# Mutations in a nanobody designed against an ArsR family regulator

The target is an ArsR family transcriptional regulator from Bacteria candidate phyla.

Target sequence: MLNEVKQLMQSNPHCKVLLNAILGTPYIERQALVKKVGLPAENFEALLKSLEERLIVLELASQAEHSVESRVPKKIYVINPEMEQDIRGILGKS

Starting nanobody (VHH), numbered sequentially rather than by an antibody scheme: DVQLVESGGGLVQPGGSLRLSCAASESTIANYDMAWYRQGPGEQRELVAVIETDGNAYYADSVKGRFTISRDNAKNMVYLLMSNLRPEDTAVYYCNRFGGSPWGQGTQVTVSS

Structure prediction before any mutation:
Amino acid sequence: MLNEVKQLMQSNPHCKVLLNAILGTPYIERQALVKKVGLPAENFEALLKSLEERLIVLELASQAEHSVESRVPKKIYVINPEMEQDIRGILGKS
Amino acid sequence: DVQLVESGGGLVQPGGSLRLSCAASESTIANYDMAWYRQGPGEQRELVAVIETDGNAYYADSVKGRFTISRDNAKNMVYLLMSNLRPEDTAVYYCNRFGGSPWGQGTQVTVSS
């Protein structure tokens, strides 16, 4: 698991940027994360999906209110709490 | 440091409901985001829900629409209302500060026909 993160960081320099962005702003919304990382959309989606598939980054959502049709559930991101200490260690001491 | 005790688990049939409670002591939880986690047989502990200090709540996709996390800062309590329970919800459920340690004993939820 952690070896896969290290390999991903070596092959994709934006991996470190993305992980630090989420650590620095817990519950960051997708659009804010995209803006902070600054990758082309395709590259961003591939990187985020890789981290989600490895359960390093978790997507959470608010519940939709059925009485407000225009309201869309918010999607936010966190570092998996079970891995946060290890991820911080890989990224450097905090 | 905050001391946390989970309760309210039990045996329930699929489609049933349970309300878990998390009683905090020694320190107030008012300044902490709080979370429920669960660990199924042979699995790693996973985040189920988180509630911010201001009451904003977020859920893992697997429980969205079925579980509701809430908090009562005055009573130093966190709750997890679980409805429409499924066998895959069977786990020991833990309450903690988001990203915190150590872990309590948890409360067992078993969903079985």

All structures and binding effects described here are computed predictions, and none has been measured.

## Step 1: F to Q at position 98

The starting design serves as the first parent. Its CDR3 residue F98, which rests against target Y27, V78 and P81, becomes glutamine. Predicted affinity decreases sharply, and the mutation is discarded. The variant cannot be placed reliably on the target, so its contacts are unknown. A flexible polar amide is probably a poor substitute for a phenyl ring on this largely nonpolar patch.

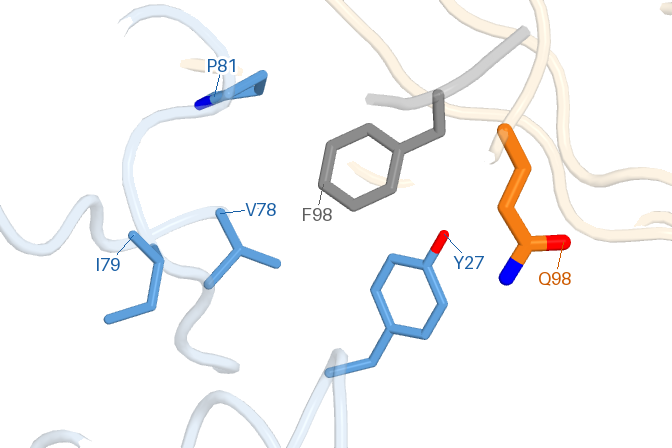
F to Q at position 98, overlaid on the parent's pose, with the old side chain in gray, the new one in orange, and target Y27, V78, I79 and P81 in blue. The close-ups each come from a single predicted structure, whose polar contacts are dashed; the text follows the consensus of the predictions, so the two can differ.

## Step 2: Y to D at position 58

Aspartate replaces CDR2 residue Y58, which lies across target Y27, L60, A61, S62 and I76. The mutation is predicted to be severely damaging, and the parent stands. No dependable binding pose emerges. A short, charged side chain would plausibly leave target L60 and I76 uncovered while being costly to remove from water.

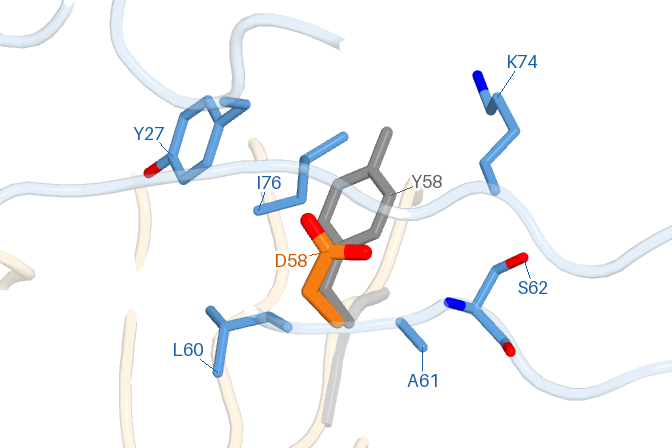
Y to D at position 58, overlaid on the parent's pose, with target Y27, L60, A61, S62, K74 and I76.

## Step 3: Y to Q at position 58

The same binder tyrosine, spanning the target surface from Y27 to L60 and I76, becomes glutamine. This is expected to reduce affinity greatly, so Y58 stays. The pose is again uncertain. Because a longer, neutral side chain also fares badly, loss of the ring is a likelier explanation than charge alone.

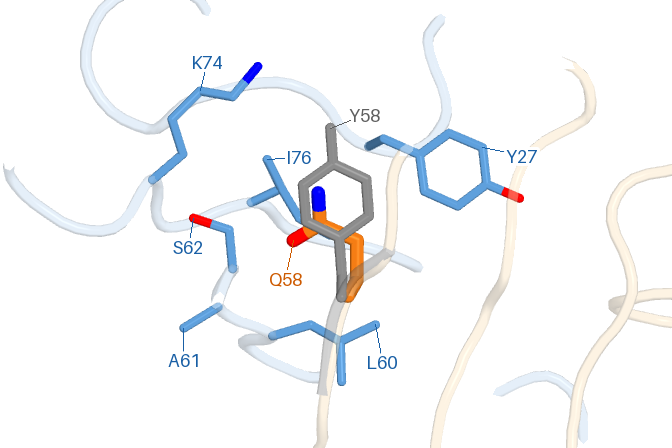
Y to Q at position 58, overlaid on the parent's pose, with target Y27, L60, A61, S62, K74 and I76.

## Step 4: F to H at position 98

Histidine takes the place of binder F98 against target Y27, V78 and P81. Predicted affinity decreases steeply, and F98 is retained. The modelled complex is too uncertain to assign contacts. Histidine is aromatic but smaller and more polar than phenylalanine, which suggests that this patch needs hydrophobic bulk as well as a flat shape.

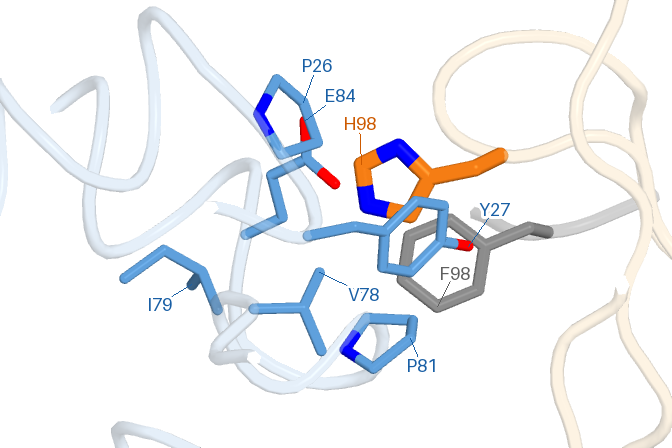
F to H at position 98, with target P26, Y27, V78, I79, P81 and E84.

## Step 5: E to N at position 52

CDR2 residue E52, which leans on target Y27, becomes asparagine. The mutation is expected to enhance affinity, and the variant becomes the parent.

N52 still touches target Y27. Elsewhere, binder K64 meets target P73 and binder F98 reaches target L58. Binder Y37 and L47 lose their respective contacts with target P81 and L58, and the salt bridge from binder R45 to target E82 opens. A small neutral amide may be easier to bury beside an aromatic ring than a carboxylate, although these mixed contact changes do not establish a cause.

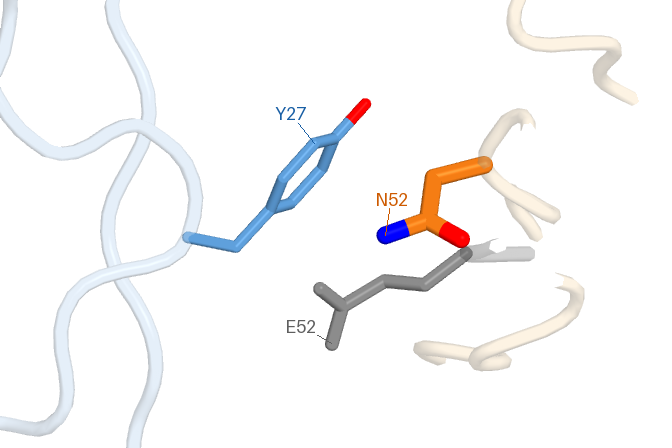
E to N at position 52, beside target Y27.

## Step 6: G to Y at position 99

Tyrosine replaces CDR3 residue G99, which only grazes target P81 and E82. Predicted affinity increases, and Y99 is carried forward together with N52.

The new residue lies against target I79, P81 and E84 and forms a hydrogen bond to the backbone of I79. The contacts lost by binder Y37, R45 and L47 in step 5 return, while those gained by K64 and F98 disappear. The benefit probably comes from covering surface that glycine leaves open, with a polar anchor added to the ring's packing.

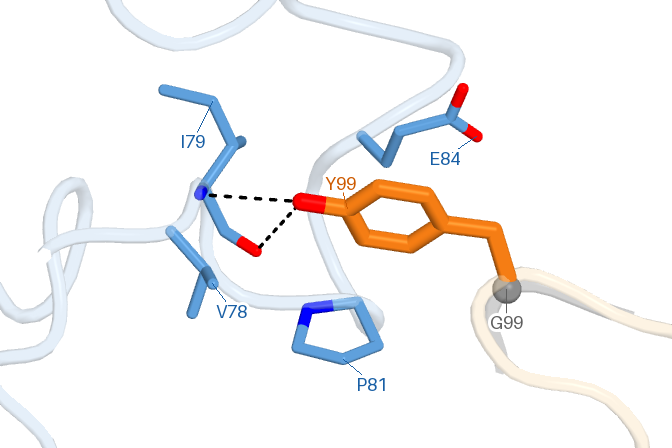
G to Y at position 99, with the previous binder overlaid on the new pose beside target V78, I79, P81 and E84.

## Step 7: V to F at position 50

CDR2 residue V50, another neighbour of target Y27, becomes phenylalanine. This is predicted to be strongly damaging and is not kept.

F50 reaches target L60 and I76 as well as Y27, and binder F67 gains a backbone hydrogen bond to target Q63. However, binder Y58 separates from target Y27, and a backbone hydrogen bond between binder A57 and target Q63 is lost. The larger ring seems to compete for surface that Y58 already occupies, so its extra contacts come at the expense of the existing fit.

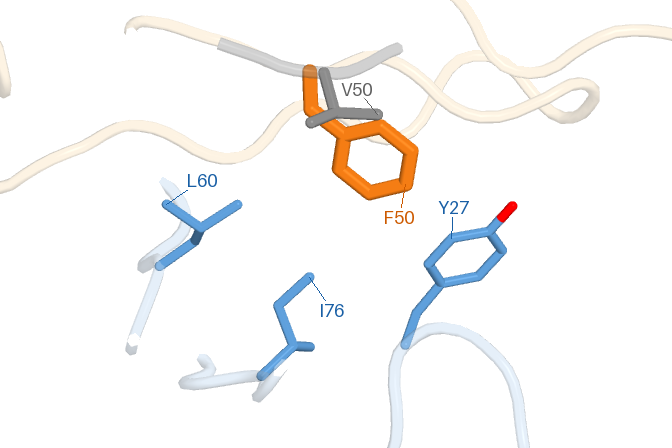
V to F at position 50, with target Y27, L60 and I76.

## Step 8: Y to F at position 59

CDR2 residue Y59 shares a backbone hydrogen bond with target A61 and rests on target Q63. Changing it to phenylalanine is predicted to be tolerated, with no clear gain, so the parent stands. F59 preserves both interactions, suggesting that the hydroxyl contributes little.

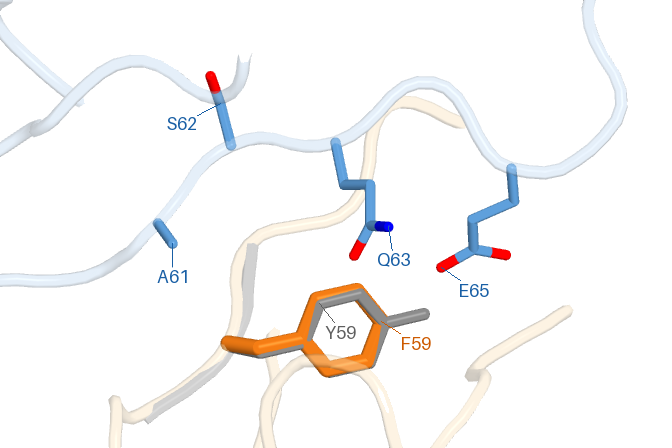
Y to F at position 59, with target A61, S62, Q63 and E65.

## Step 9: N to A at position 56

Alanine replaces CDR2 residue N56, which has no persistent contact with the target. Predicted affinity is essentially unchanged, and N56 stays. A56 does not engage the target either, which probably explains the indifference. The backbone hydrogen bond between binder A57 and target Q63 disappears without evident cost.

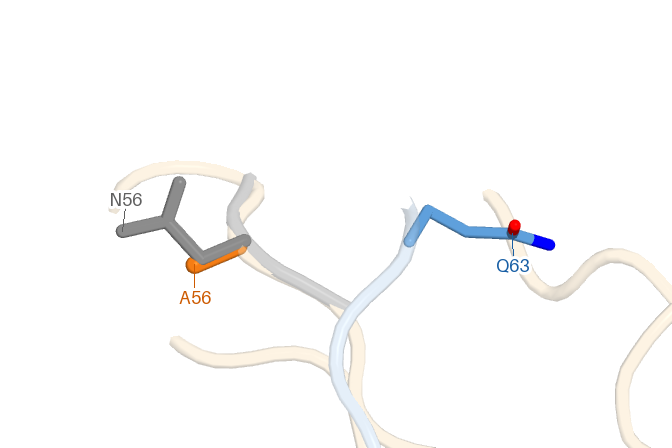
N to A at position 56, with target Q63.

## Step 10: D to G at position 33

CDR1 residue D33, which both touches target Y27 and forms a hydrogen bond to it, becomes glycine. The mutation is expected to reduce affinity substantially and is discarded.

G33 hardly reaches target Y27, and the binder shifts. Binder V50 now meets target L60, and binder Y99 meets target L23 and P26. Meanwhile, binder L47 leaves target P81, binder Y58 leaves target Y27, and binder A57 loses its backbone bond to target Q63. The aspartate's hold on Y27 therefore appears to help align the wider interface, though glycine's flexibility may also contribute to the shift.

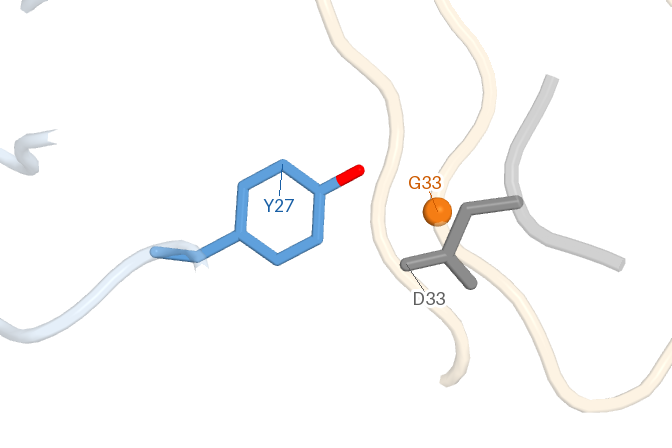
D to G at position 33, beside target Y27.

## Step 11: N to Q at position 56

Binder N56, still without a steady partner on the target, is lengthened to glutamine. The change is predicted to be tolerated but brings no advantage, and the parent is kept. Q56 makes no lasting contact either. With shorter and longer residues behaving alike, this side chain probably lies outside the working interface.

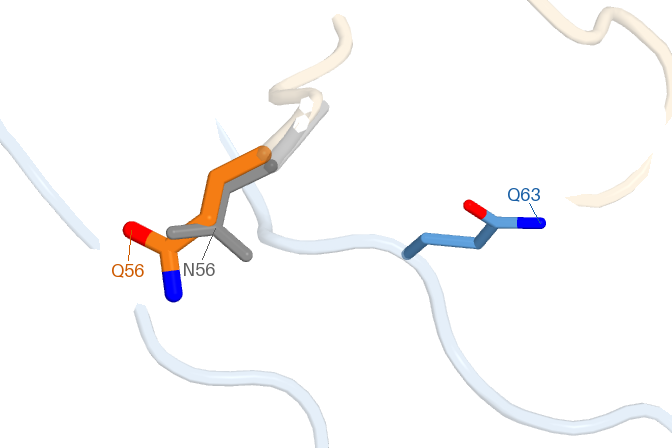
N to Q at position 56, with target Q63.

## Step 12: Y to G at position 58

Glycine replaces binder Y58, which in this parent covers target Y27, L60, S62 and I76. Predicted affinity decreases greatly, and the tyrosine is retained. G58 only brushes target L60, A61, S62 and I76. As no polar side chain is introduced, the result supports the idea that losing the ring's packing is costly in itself.

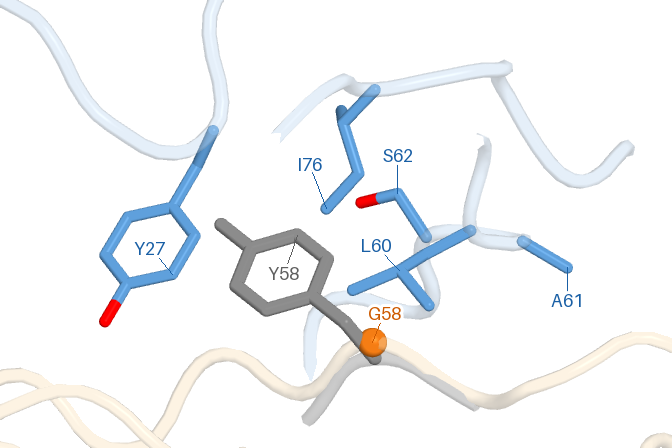
Y to G at position 58, with target Y27, L60, A61, S62 and I76.

## Step 13: Y to F at position 58

Binder Y58, in contact with target Y27, L60, S62 and I76, becomes phenylalanine. Predicted affinity stays about level, and the parent remains. F58 touches the same residues, although the backbone bond between binder A57 and target Q63 is lost. Set beside aspartate, glutamine and glycine, this points to the ring as the important part of the tyrosine.

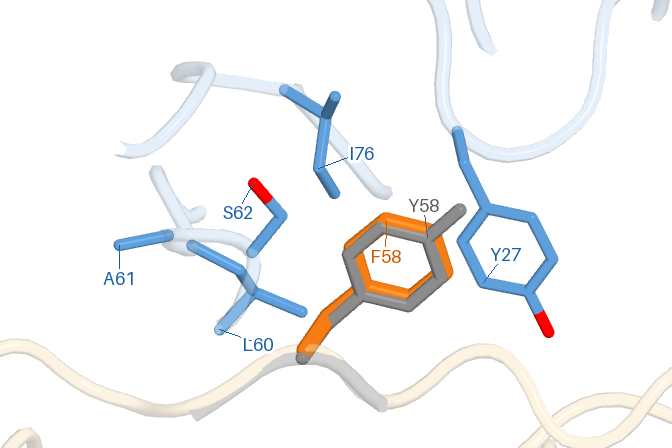
Y to F at position 58, with target Y27, L60, A61, S62 and I76.

## Step 14: Y to L at position 59

Leucine replaces binder Y59, which pairs with the backbone of target A61 and touches target Q63. The mutation is predicted to be advantageous, and L59 joins N52 and Y99 in the parent.

L59 keeps both interactions, and the binder's framework now engages target Q63 through packing by T68 and a backbone hydrogen bond from I69. Since phenylalanine makes no difference here, removal of the hydroxyl is unlikely to be the reason. The smaller, branched leucine may instead let Q63 settle closer to the framework.

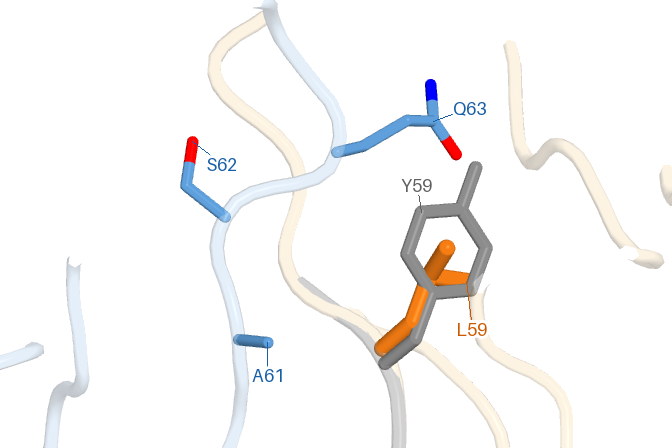
Y to L at position 59, with target A61, S62 and Q63.

## Step 15: F to I at position 98

Binder F98, seated on target Y27, V78 and P81, becomes isoleucine. This is expected to reduce affinity, and F98 stays.

I98 retains target Y27 and P81 but no longer reaches V78. Binder N52 also loses touch with target Y27, and binder Y99 loses its hydrogen bond to target I79. The penalty is milder than those of glutamine and histidine, albeit in a different parent. Hydrophobicity thus seems to preserve part of the fit, while the full fit needs the reach of the phenyl ring.

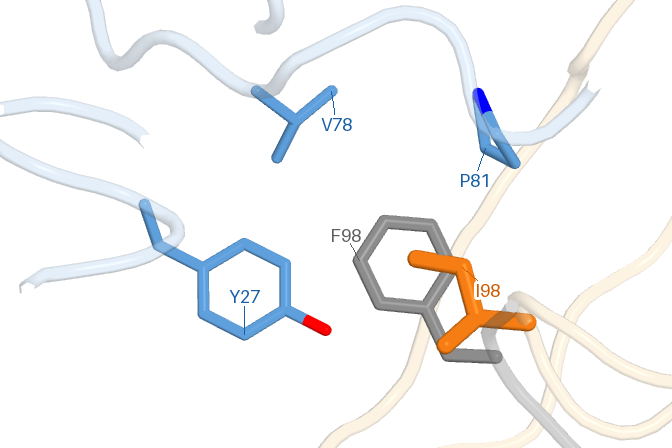
F to I at position 98, with target Y27, V78 and P81.

## Step 16: A to H at position 57

Histidine replaces CDR2 residue A57, which sits against target Q63 and shares a backbone hydrogen bond with it. Predicted affinity decreases, and alanine is kept. H57 maintains both interactions, but binder T68 and I69 lose their contacts with target Q63, and binder Y58 loses target A61. The added bulk may disturb the close fit of this target segment against the nanobody.

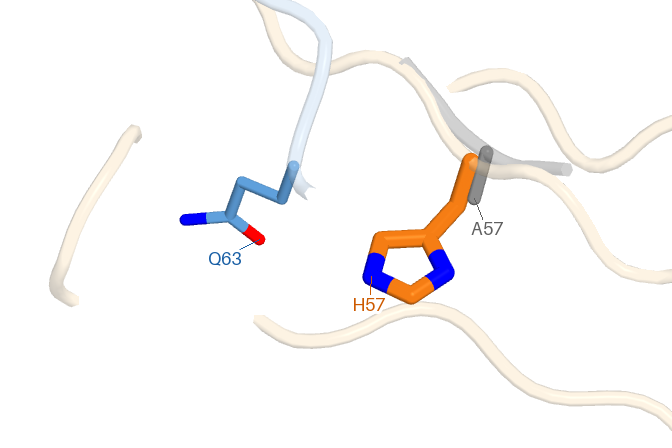
A to H at position 57, beside target Q63.

## Step 17: Y to F at position 58

Phenylalanine again replaces binder Y58, now in the parent carrying L59, where the tyrosine touches target Y27, L60, A61, S62 and I76. The mutation is predicted to be tolerated, with no clear benefit, and is not carried forward. F58 keeps all of these contacts, so the hydroxyl appears dispensable in this background too.

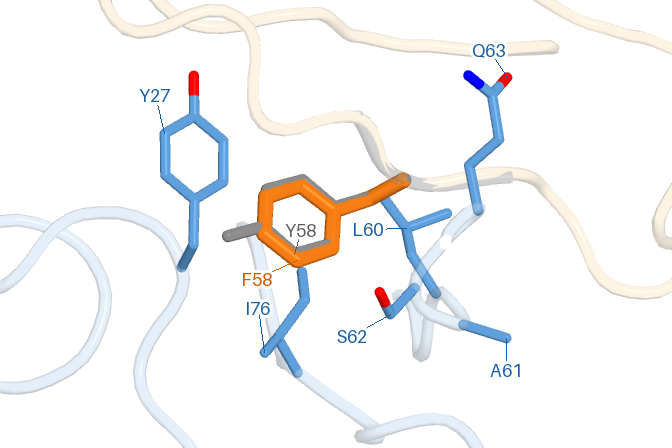
Y to F at position 58, with target Y27, L60, A61, S62, Q63 and I76.

## The final design and what the target favors

The best design overall combines E to N at position 52, Y to L at position 59 and G to Y at position 99. It is expected to bind far more strongly than the starting nanobody, and its interface is modelled with confidence.

Final sequence: DVQLVESGGGLVQPGGSLRLSCAASESTIANYDMAWYRQGPGEQRELVAVINTDGNAYLADSVKGRFTISRDNAKNMVYLLMSNLRPEDTAVYYCNRFYGSPWGQGTQVTVSS

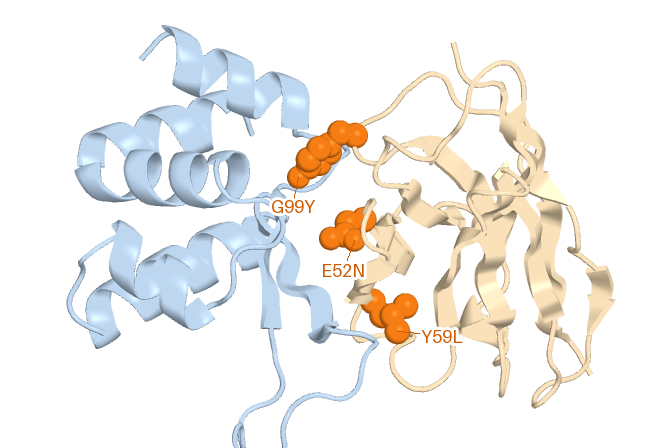
The final complex, with the target in pale blue, the binder in pale orange, and side chains that differ from the starting design as orange spheres.

The predictions favor a binder that covers the target's nonpolar surface with aromatic rings. Binder position 58 takes tyrosine or phenylalanine over target Y27, L60 and I76, and position 98 prefers phenylalanine against target Y27, V78 and P81. Tyrosine at position 99 extends this coverage and bonds to the backbone of target I79. Around target Y27, the preferred binder residues are compact: a hydrogen-bonding aspartate at 33, valine at 50 and a neutral asparagine at 52.

Along target A61 to Q63, the modelled hydrogen bonds rely largely on the binder's backbone, and the predictions favor side chains that appear to leave room for it, alanine at 57 and leucine at 59. Binder framework residues Y37 and L47 pack around target P81, and binder R45 pairs with target E82, although none of these is tested by mutation. Position 56 accepts both alanine and glutamine. The changes predicted to be worth avoiding are polar replacements for the rings at 58 and 98 or other loss of those rings, removal of the side chain at 33, and added bulk at 50 or 57.